# Residue replacements in a minibinder against LptC

The target was the LPS export ABC transporter periplasmic protein LptC from a Flavobacteriales bacterium.

Target sequence: MMKKLLLLSLMLISLYGCREKEQDPTVLPPATQEGKNTGGALVNGEVWVARIEYDTRFNNYNYSNTSHRLKIFLREYNGNDHLSIYIDDEYNHIEEGSYALNNTSINRGLFAKSSSFEETYYTNSENVGTLTITKFDRNKNIASGTFEFDAVNVNGEIVHITQGRFDKKFAQ

Starting binder sequence: MDRELIEEYLSYVEPFAEEGRYDALDMEELQALMKITKSISDDETRELAKRIIEKLVWAQITGEDPDYVLEDIAELREIARQ

Here is the predicted structure of the unmutated complex.
């Protein structure tokens, strides 16, 4: 009796904690600053909505004596596309403000339709962008902001990412 | 013989693999790796080199360390020693 009730409770918790929240794939989430784990953008002018992710391991902020790295990772809702942004600021803490996205191994934007190199689009010296961090709360582990960038694949095809937004909880 | 191609390939990946910085390679370096890979004549060696690139790209997309990539790099190194 008690073991079955405990198992049922664990199943109910799993359903609430693990179910992907239903989202409207035609509507960009608002640009909130509360750690709602939302994100999205226009991809070539079309609405692209990220999954609401509760697992903070996908987004993190790392500190070392020589660098501070912020990773933002968005997975497409009801799709397989991925959007990633990396910022690394040597010797200084990452803070609210704007960061260039370009060809450096440190600061870049990526858009990926698969793990294949041919289907992955990178910012580079000619296809650039900006990440703007509008909130960075280390006590609540919230990073929120906006972004835009162009990215290119090895075939010279360009993706345009505009009206980007994220509101994420992160791990340290 | 593929040895010189494999040595050039490894010169890109071994320094970063030893440091655990799989995401340090930029697009131009990944393009160089793909160009070398296409020139490898042995089918199994070429497929190994392709698999390493795919794992590195996935590490860059997700920010996670790629599964078994060190073993793949070590296997490629062993082929170069033959």
């Amino acid at each position: 009796m008690m073991k079955k009730l405990l198992l049922l409770s664990l199943m109910l918790i799993s359903l609430y904690g693990c179910r992907e929240k239903e989202q409207d794939p035609t509507v960009l989430p608002p640009a909130t600053q509360e750690g709602k784990n939302t994100g999205g953008a226009l991809v070539n002018g079309e609405v692209w909505v990220a999954r609401i992710e509760y697992d903070t391991r996908f987004n993190n902020y790392n500190y070392s004596n020589t660098s501070h790295r912020l990773k933002i990772f968005l997975r497409e809702y009801n799709g397989n596309d991925h959007l990633s942004i990396y910022i690394d600021d040597e010797y200084n803490h990452i803070e609210e403000g704007s960061y260039a996205l370009n060809n450096t191994s440190i600061n870049r934007g990526l858009f990926a339709k698969s793990s294949s190199f041919e289907e992955t689009y990178y910012t580079n010296s000619e296809n650039v962008g900006t990440l703007t961090i509008t909130k960075f709360d280390r006590n609540k582990n919230i990073a929120s902001g906006t972004f835009e960038f162009d990215a290119v694949n090895v075939n010279g095809e360009i993706v345009h990412i505009t009206q980007g937004r994220f509101d994420k909880k992160f791990a340290q | 013989m593929d040895r010189e191609l494999i040595e050039e390939y490894l010169s890109y990946v071994e320094p970063f693999a030893e440091e655990g910085r799989y995401d340090a390679l930029d697009m131009e370096e990944l393009q160089a790796l793909m160009k070398i890979t296409k020139s490898i004549s042995d089918d199994e060696t070429r497929e190994l080199a392709k698999r390493i690139i795919e794992k590195l790209v996935w590490a860059q997309i997700t920010g996670e360390d790629p599964d078994y990539v060190l073993e793949d790099i070590a296997e490629l190194r062993e082929i170069a020693r033959q």

All structures and outcomes here were computed by prediction, and none was measured.

## Methionine 34 to isoleucine, glutamate 54 to tyrosine, isoleucine 61 to leucine

In the starting binder, Met34 lay against the target's Phe117, Glu54 grazed its Ser115, and Ile61 sat on its His82 and Ala112. The predicted verdict on this candidate was strongly destabilizing for binding. No reliable bound arrangement emerged, so no single replacement could be blamed. The starting sequence remained the working design.

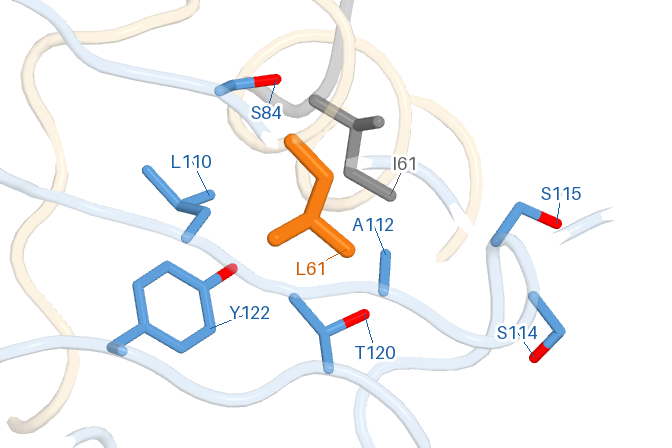
Isoleucine 61 to leucine, overlaid on the earlier pose, with the old side chain gray, the new one orange, and target residues including Ser84, Leu110 and Ala112 blue. In every panel, a dashed line is a polar contact in that particular model; a bond that most other predictions lack is treated as absent in the text.

## Aspartate 23 to proline

The binder's loop residue Asp23 formed a salt bridge with target Arg69 and a backbone hydrogen bond to target Arg108. In this binder, proline reduced predicted binding and was dropped. It made no lasting contact, probably because it has neither a charge nor a backbone NH to offer this basic patch.

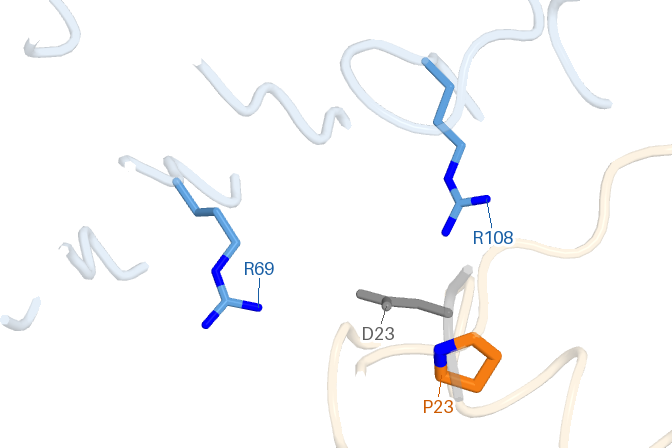
Aspartate 23 to proline, beside target Arg69 and Arg108.

## Glutamine 60 to arginine

Gln60, in the binder's third helix, hydrogen bonded to target Tyr122 and, through its backbone, to target Tyr86. Versus the working design, the arginine candidate was predicted to be a far weaker binder and was discarded. It could not be placed with confidence. Perhaps the longer, positive side chain fitted poorly near target Arg108.

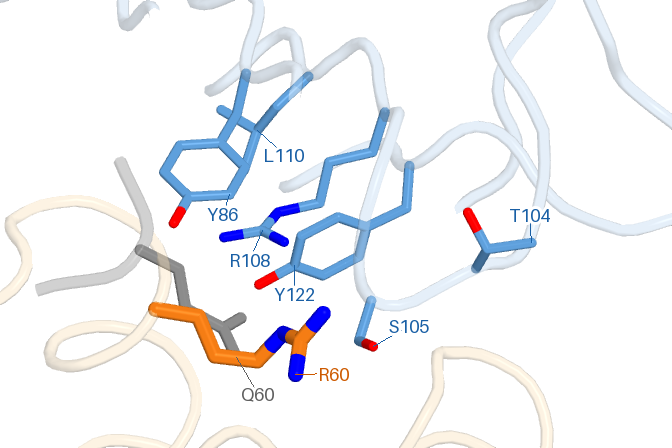
Glutamine 60 to arginine, with target Tyr86, Arg108 and Tyr122.

## Alanine 24 to aspartate

Ala24, in the binder's loop, only brushed target Ser105 and Arg108. In the aspartate candidate, the binder's modelled hold on the target was stronger. Asp24 formed a salt bridge with target Arg69 and a backbone hydrogen bond to target Ser105, suggesting that extra negative charge suited this arginine-bearing surface. This became the working design.

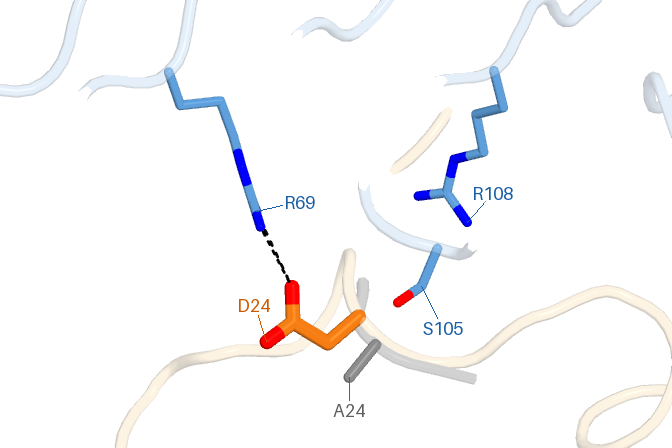
Alanine 24 to aspartate, with target Arg69, Ser105 and Arg108.

## Isoleucine 61 to methionine

The binder's Ile61 rested against target His82, Ala112 and Thr120. With methionine there, binding was expected to be severely compromised, and the candidate was set aside. Met61 reached target Leu83 and Leu110, but the binder's Met27, Leu30 and Gln31 all lost their packing against target Phe117. Accommodating the longer side chain may have cost the second helix its fit.

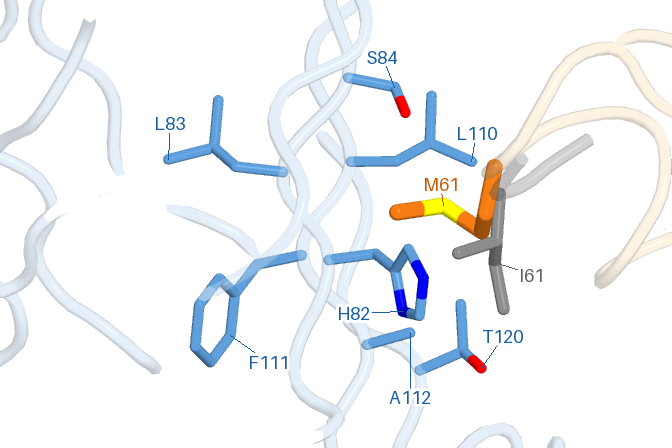
Isoleucine 61 to methionine, among target His82, Leu83, Leu110 and Ala112.

## Aspartate 26 to glutamate, methionine 27 to phenylalanine, glutamine 60 to serine

The binder's Asp26 skimmed the target around Ser105, Met27 lay on a patch including target Phe117 and Tyr122, and Gln60 bonded to that tyrosine. The computed verdict was heavily destabilizing, so nothing was kept. Glu26 gained a hydrogen bond to the Ser105 backbone, but Ser60 lost the Tyr122 bond, and binder positions 27, 30 and 31 came off Phe117. Those losses plausibly outweighed the gain.

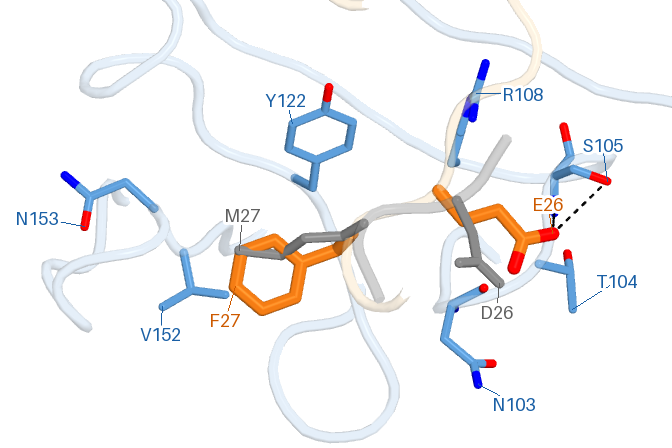
Methionine 27 to phenylalanine and aspartate 26 to glutamate, near target Thr104, Ser105 and Tyr122.

## Glutamate 54 to asparagine, isoleucine 61 to glutamine, threonine 62 to leucine

Along the binder's third helix, Glu54 grazed target Ser115, Ile61 met target His82, Ala112 and Thr120, and Thr62 brushed target Phe73 and His82. Together, the replacements sharply reduced predicted binding and were rejected. Asn54 and Gln61 made new hydrogen bonds, but the binder moved and lost salt bridges to target Lys71 and Arg69. Burying polar groups costs hydration, so the new bonds may have repaid little.

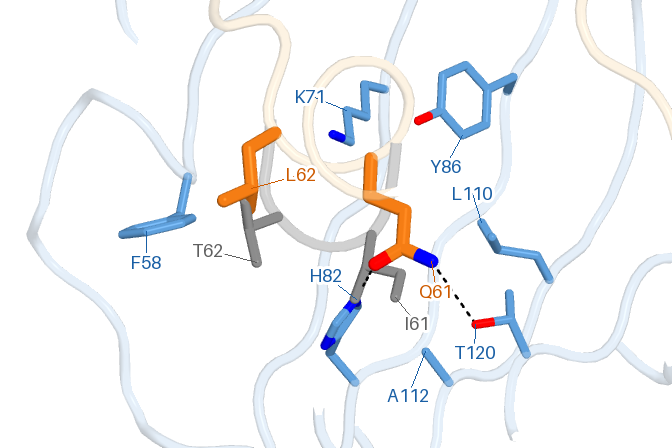
Isoleucine 61 to glutamine and threonine 62 to leucine, with target Lys71, His82 and Thr120.

## Glutamine 31 to proline, isoleucine 61 to methionine, threonine 62 to serine

Gln31, in the binder's second helix, touched target Phe117 and Val154, while Ile61 and Thr62 lay by target His82. Versus the working design, this candidate was predicted to be the stronger binder, and all three replacements were carried forward.

The binder settled differently, giving up the salt bridge from Asp24 to target Arg69. Pro31 kept contact with Val154, Ser62 met target Phe58 and Phe73, and Met61 spread across target strand residues including Phe73, His82, Leu110 and Phe111. Since methionine alone had fared badly, its value apparently depended on context. One or both companion replacements may have allowed a position that accommodated it.

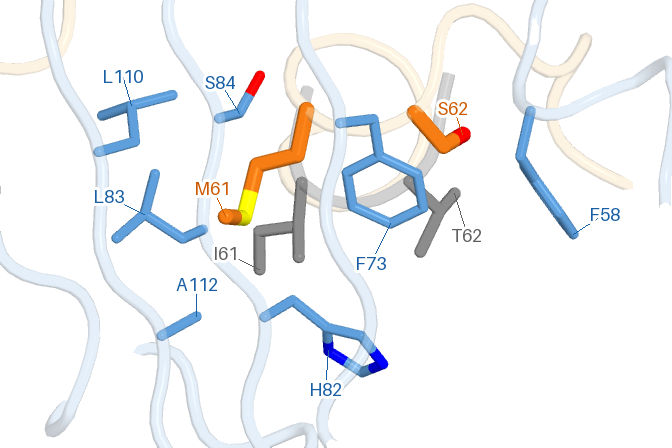
Isoleucine 61 to methionine and threonine 62 to serine, against target Phe58, Phe73, His82 and Leu110.

## Methionine 27 to glutamine, glutamate 47 to lysine, leucine 56 to valine

The binder's Met27 now nestled against target Thr104, Leu110 and Tyr122, whereas Glu47 and Leu56 had no consistent target partner. In this candidate, the modelled hold was much weaker, and the working design stood. The binder shifted, leaving Gln27 against target Tyr86. Lost nonpolar packing was a likely cause, although indirect effects from the other two replacements could not be excluded.

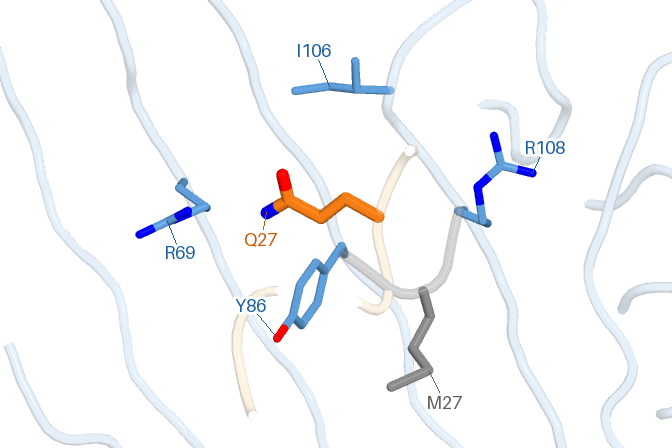
Methionine 27 to glutamine, with the old binder overlaid on the new pose near target Tyr86 and Arg108.

## Aspartate 26 to serine, methionine 27 to glutamine, lysine 50 to isoleucine

The binder's Asp26 hydrogen bonded to target Thr104, which Met27 also touched, and Lys50 skimmed target Phe117 and Glu118. With these replacements, binding was expected to be badly compromised, so none was retained. The binder moved, Ser26 lacked the hydrogen bond, and Gln27 kept only target Tyr122. This again hinted that position 27 preferred a nonpolar side chain, without isolating the effect.

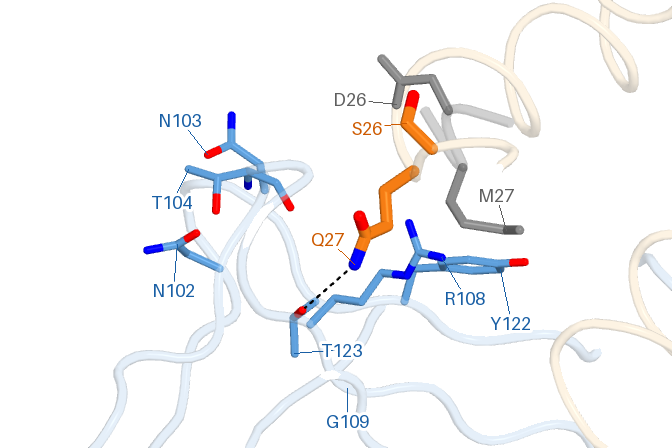
Methionine 27 to glutamine and aspartate 26 to serine, near target Thr104, Arg108 and Tyr122.

## Leucine 30 to asparagine, lysine 50 to phenylalanine, serine 62 to phenylalanine

The binder's Leu30 leaned on target Thr120 and Tyr122, Lys50 lay at the edge of target Phe117, and Ser62 met target Phe58 and Phe73. The predicted verdict was strongly destabilizing, and the candidate was dropped. There was no dependable complex to inspect, leaving lost packing at position 30 or crowding at 62 as guesses.

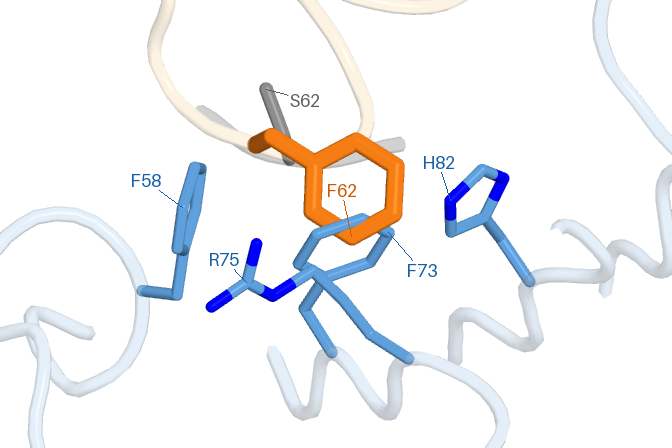
Serine 62 to phenylalanine, overlaid on the earlier pose beside target Phe58, Phe73, Arg75 and His82.

## Serine 39 to alanine, alanine 49 to methionine

Neither Ser39 in the binder's second helix nor Ala49 in its third had a persistent target contact. In this binder, the pair boosted predicted binding and joined the working design. The new residues did not engage the target either, although binder Glu54 gained contact with target Ser116 and binder Asp23 left target Tyr86. The contacts did not explain the gain; better helix stability or internal packing was one possibility.

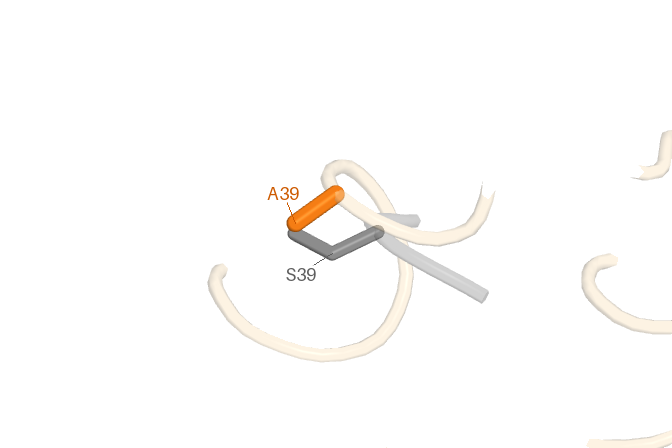
Serine 39 to alanine, with no target residue near enough to draw.

## Glutamate 54 to alanine

The binder's Glu54 lay along target Ser115, Ser116 and Phe117 and hydrogen bonded to the Phe117 backbone, close to the like-charged target Glu118. Versus the working design, the alanine candidate was predicted to bind far more weakly, so glutamate stayed. Ala54 made no stable contact, and the binder shifted, losing Asp23's salt bridges. Holding this target loop apparently mattered more than relieving charge repulsion.

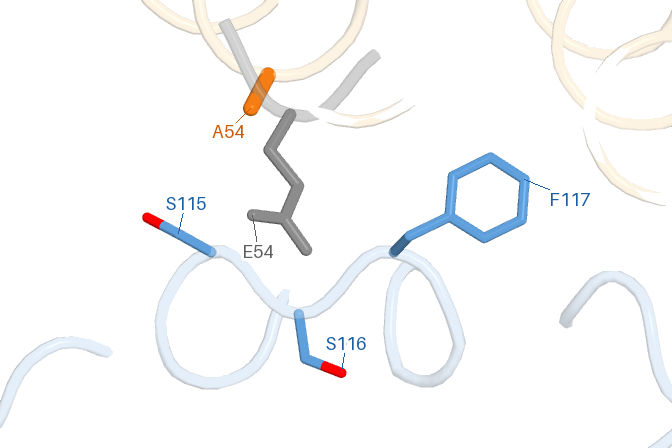
Glutamate 54 to alanine, beside target Ser115, Ser116 and Phe117.

## Aspartate 26 to glutamine, tryptophan 58 to leucine

The binder's Asp26 bonded to target Thr104, and its Trp58 sat against the target's Phe58, Phe73 and His82. In this candidate, the computed hold was much weaker, and neither replacement was kept. Gln26 moved onto target Tyr86, Leu58 merely brushed target Ser115, and binder Asp23 lost its salt bridges to target Lys71 and Arg108. The combined loss of aromatic and charged contacts may have been responsible.

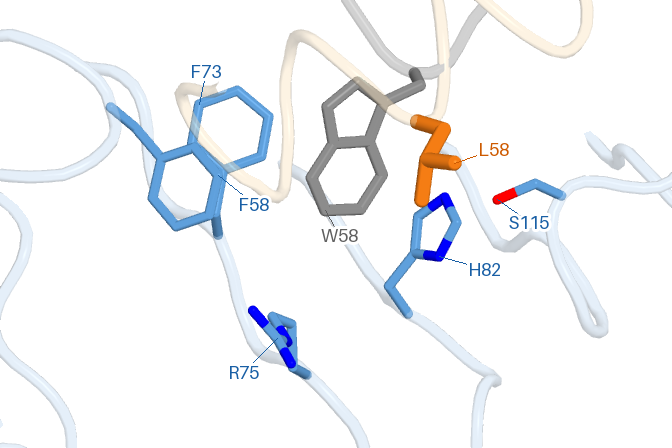
Tryptophan 58 to leucine, with target Phe58, Phe73, His82 and Ser115.

## Methionine 34 to arginine

The binder's Met34 touched target Phe117, Glu118 and Val154. With arginine there, binding was expected to be greatly compromised, so methionine stayed. No convincing placement was found. Although Glu118 offered a possible charge partner, the phenylalanine and valine probably favored a nonpolar neighbor.

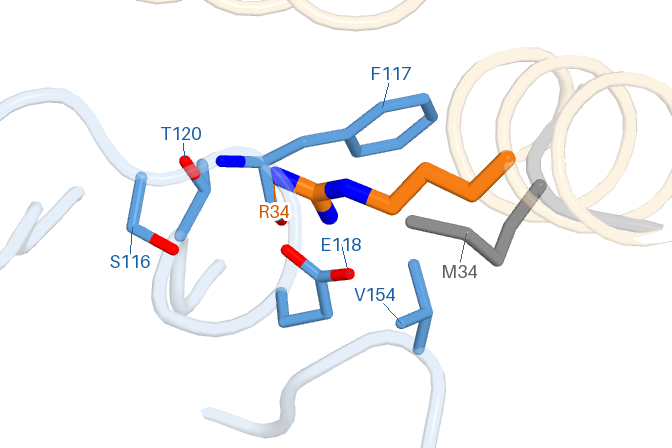
Methionine 34 to arginine, overlaid on the earlier pose near target Phe117, Glu118 and Val154.

## Leucine 30 to phenylalanine, valine 57 to lysine, serine 62 to leucine

The binder's Leu30 contacted target Phe117, Thr120 and Tyr122, Val57 shared that threonine, and Ser62 met target Phe58 and Phe73. The predicted verdict was severely destabilizing, and the candidate was discarded. Its bound structure was too uncertain to interpret, though added bulk or a buried lysine charge could have disrupted the fit.

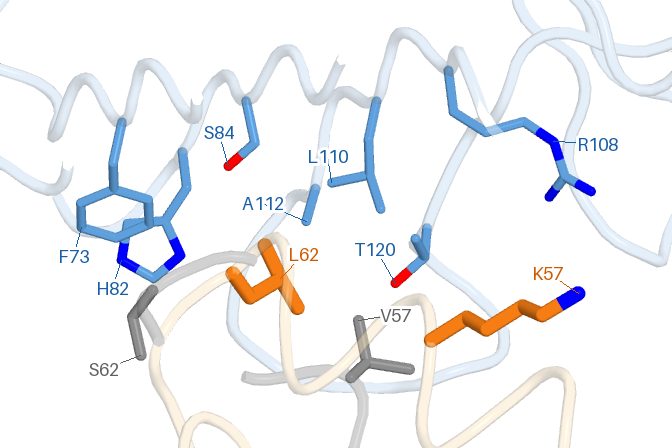
Serine 62 to leucine and valine 57 to lysine, with target Phe73, His82 and Thr120.

## Aspartate 26 to threonine, tryptophan 58 to arginine

The binder's Asp26 still bonded to target Thr104, and its Trp58 lay against target Phe58, Phe73 and His82. These replacements did not appreciably alter predicted binding, and the working design was retained. Thr26 grazed target Leu110, Arg58 rested on target Ser115, and the repositioned binder linked Asp24 to target Arg69 and Tyr86. Those gains may have offset the losses, suggesting that neither original residue was indispensable.

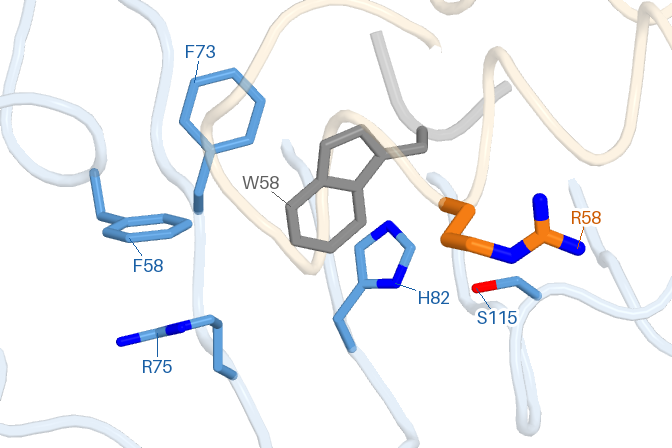
Tryptophan 58 to arginine, with target Phe58, Phe73, His82 and Ser115.

## Leucine 30 to phenylalanine, proline 31 to valine, isoleucine 53 to valine

The binder's Leu30 and Ile53 both touched target Phe117, and Pro31 met target Val154. Versus the working design, this candidate was predicted to be a much weaker binder and was rejected. Phe30 kept Phe117 but lost target Thr120 and Tyr122, Val31 made only glancing contact, and Val53 had no steady partner. All three remained nonpolar, so shape probably mattered as well as hydrophobicity.

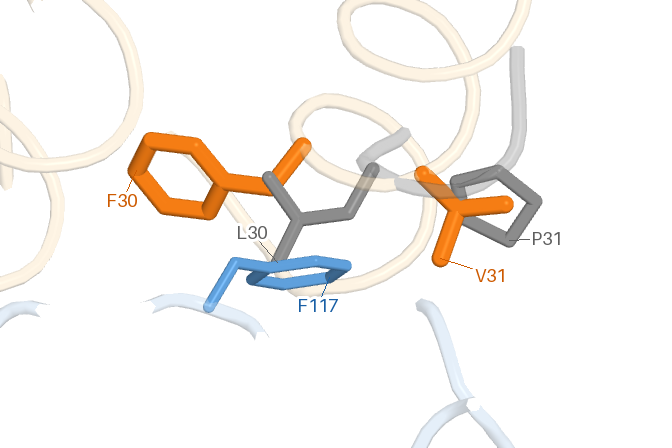
Leucine 30 to phenylalanine and proline 31 to valine, with the old binder overlaid on the new pose beside target Phe117.

## The final design and what the predictions favored

The best design carried alanine 24 to aspartate, glutamine 31 to proline, serine 39 to alanine, alanine 49 to methionine, isoleucine 61 to methionine and threonine 62 to serine. Its predicted binding was far better than the starting binder's, with a confidently modelled interface.

Final binder sequence: MDRELIEEYLSYVEPFAEEGRYDDLDMEELPALMKITKAISDDETRELMKRIIEKLVWAQMSGEDPDYVLEDIAELREIARQ

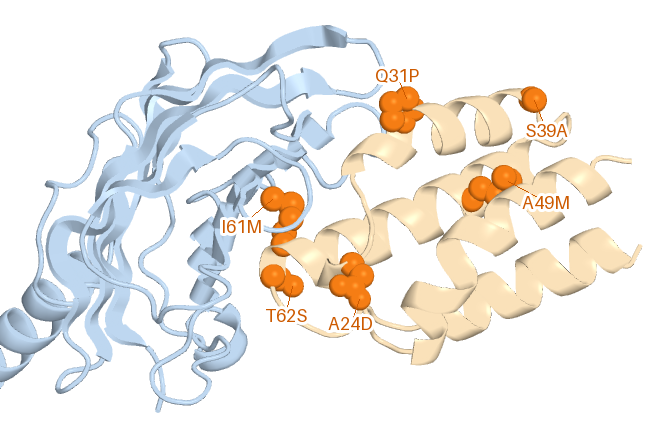
The final complex, with the target pale blue, the binder pale orange and the changed side chains as orange spheres.

The predictions favored a closely fitted nonpolar face, with binder Met27, Leu30, Pro31, Met34, Ile53 and Val57 covering the target around Phe117, Thr120, Tyr122 and Val154. Flexible Met61 suited the target strands around His82 and Leu110 when accompanied by Pro31 and a small Ser62. The binder's Trp58 added aromatic packing, though arginine was tolerated there alongside Thr26.

Around that face, the favored polar contacts joined binder Asp23 to target Lys71 and Arg108, binder Gln60 to target Arg108, and binder Glu54 to the target's Phe117 backbone. Single replacements argued against proline at binder position 23, arginine at 34 or 60, and alanine at 54. Less directly, combined replacements argued against glutamine at 27, asparagine or phenylalanine at 30, and bulky side chains at 62.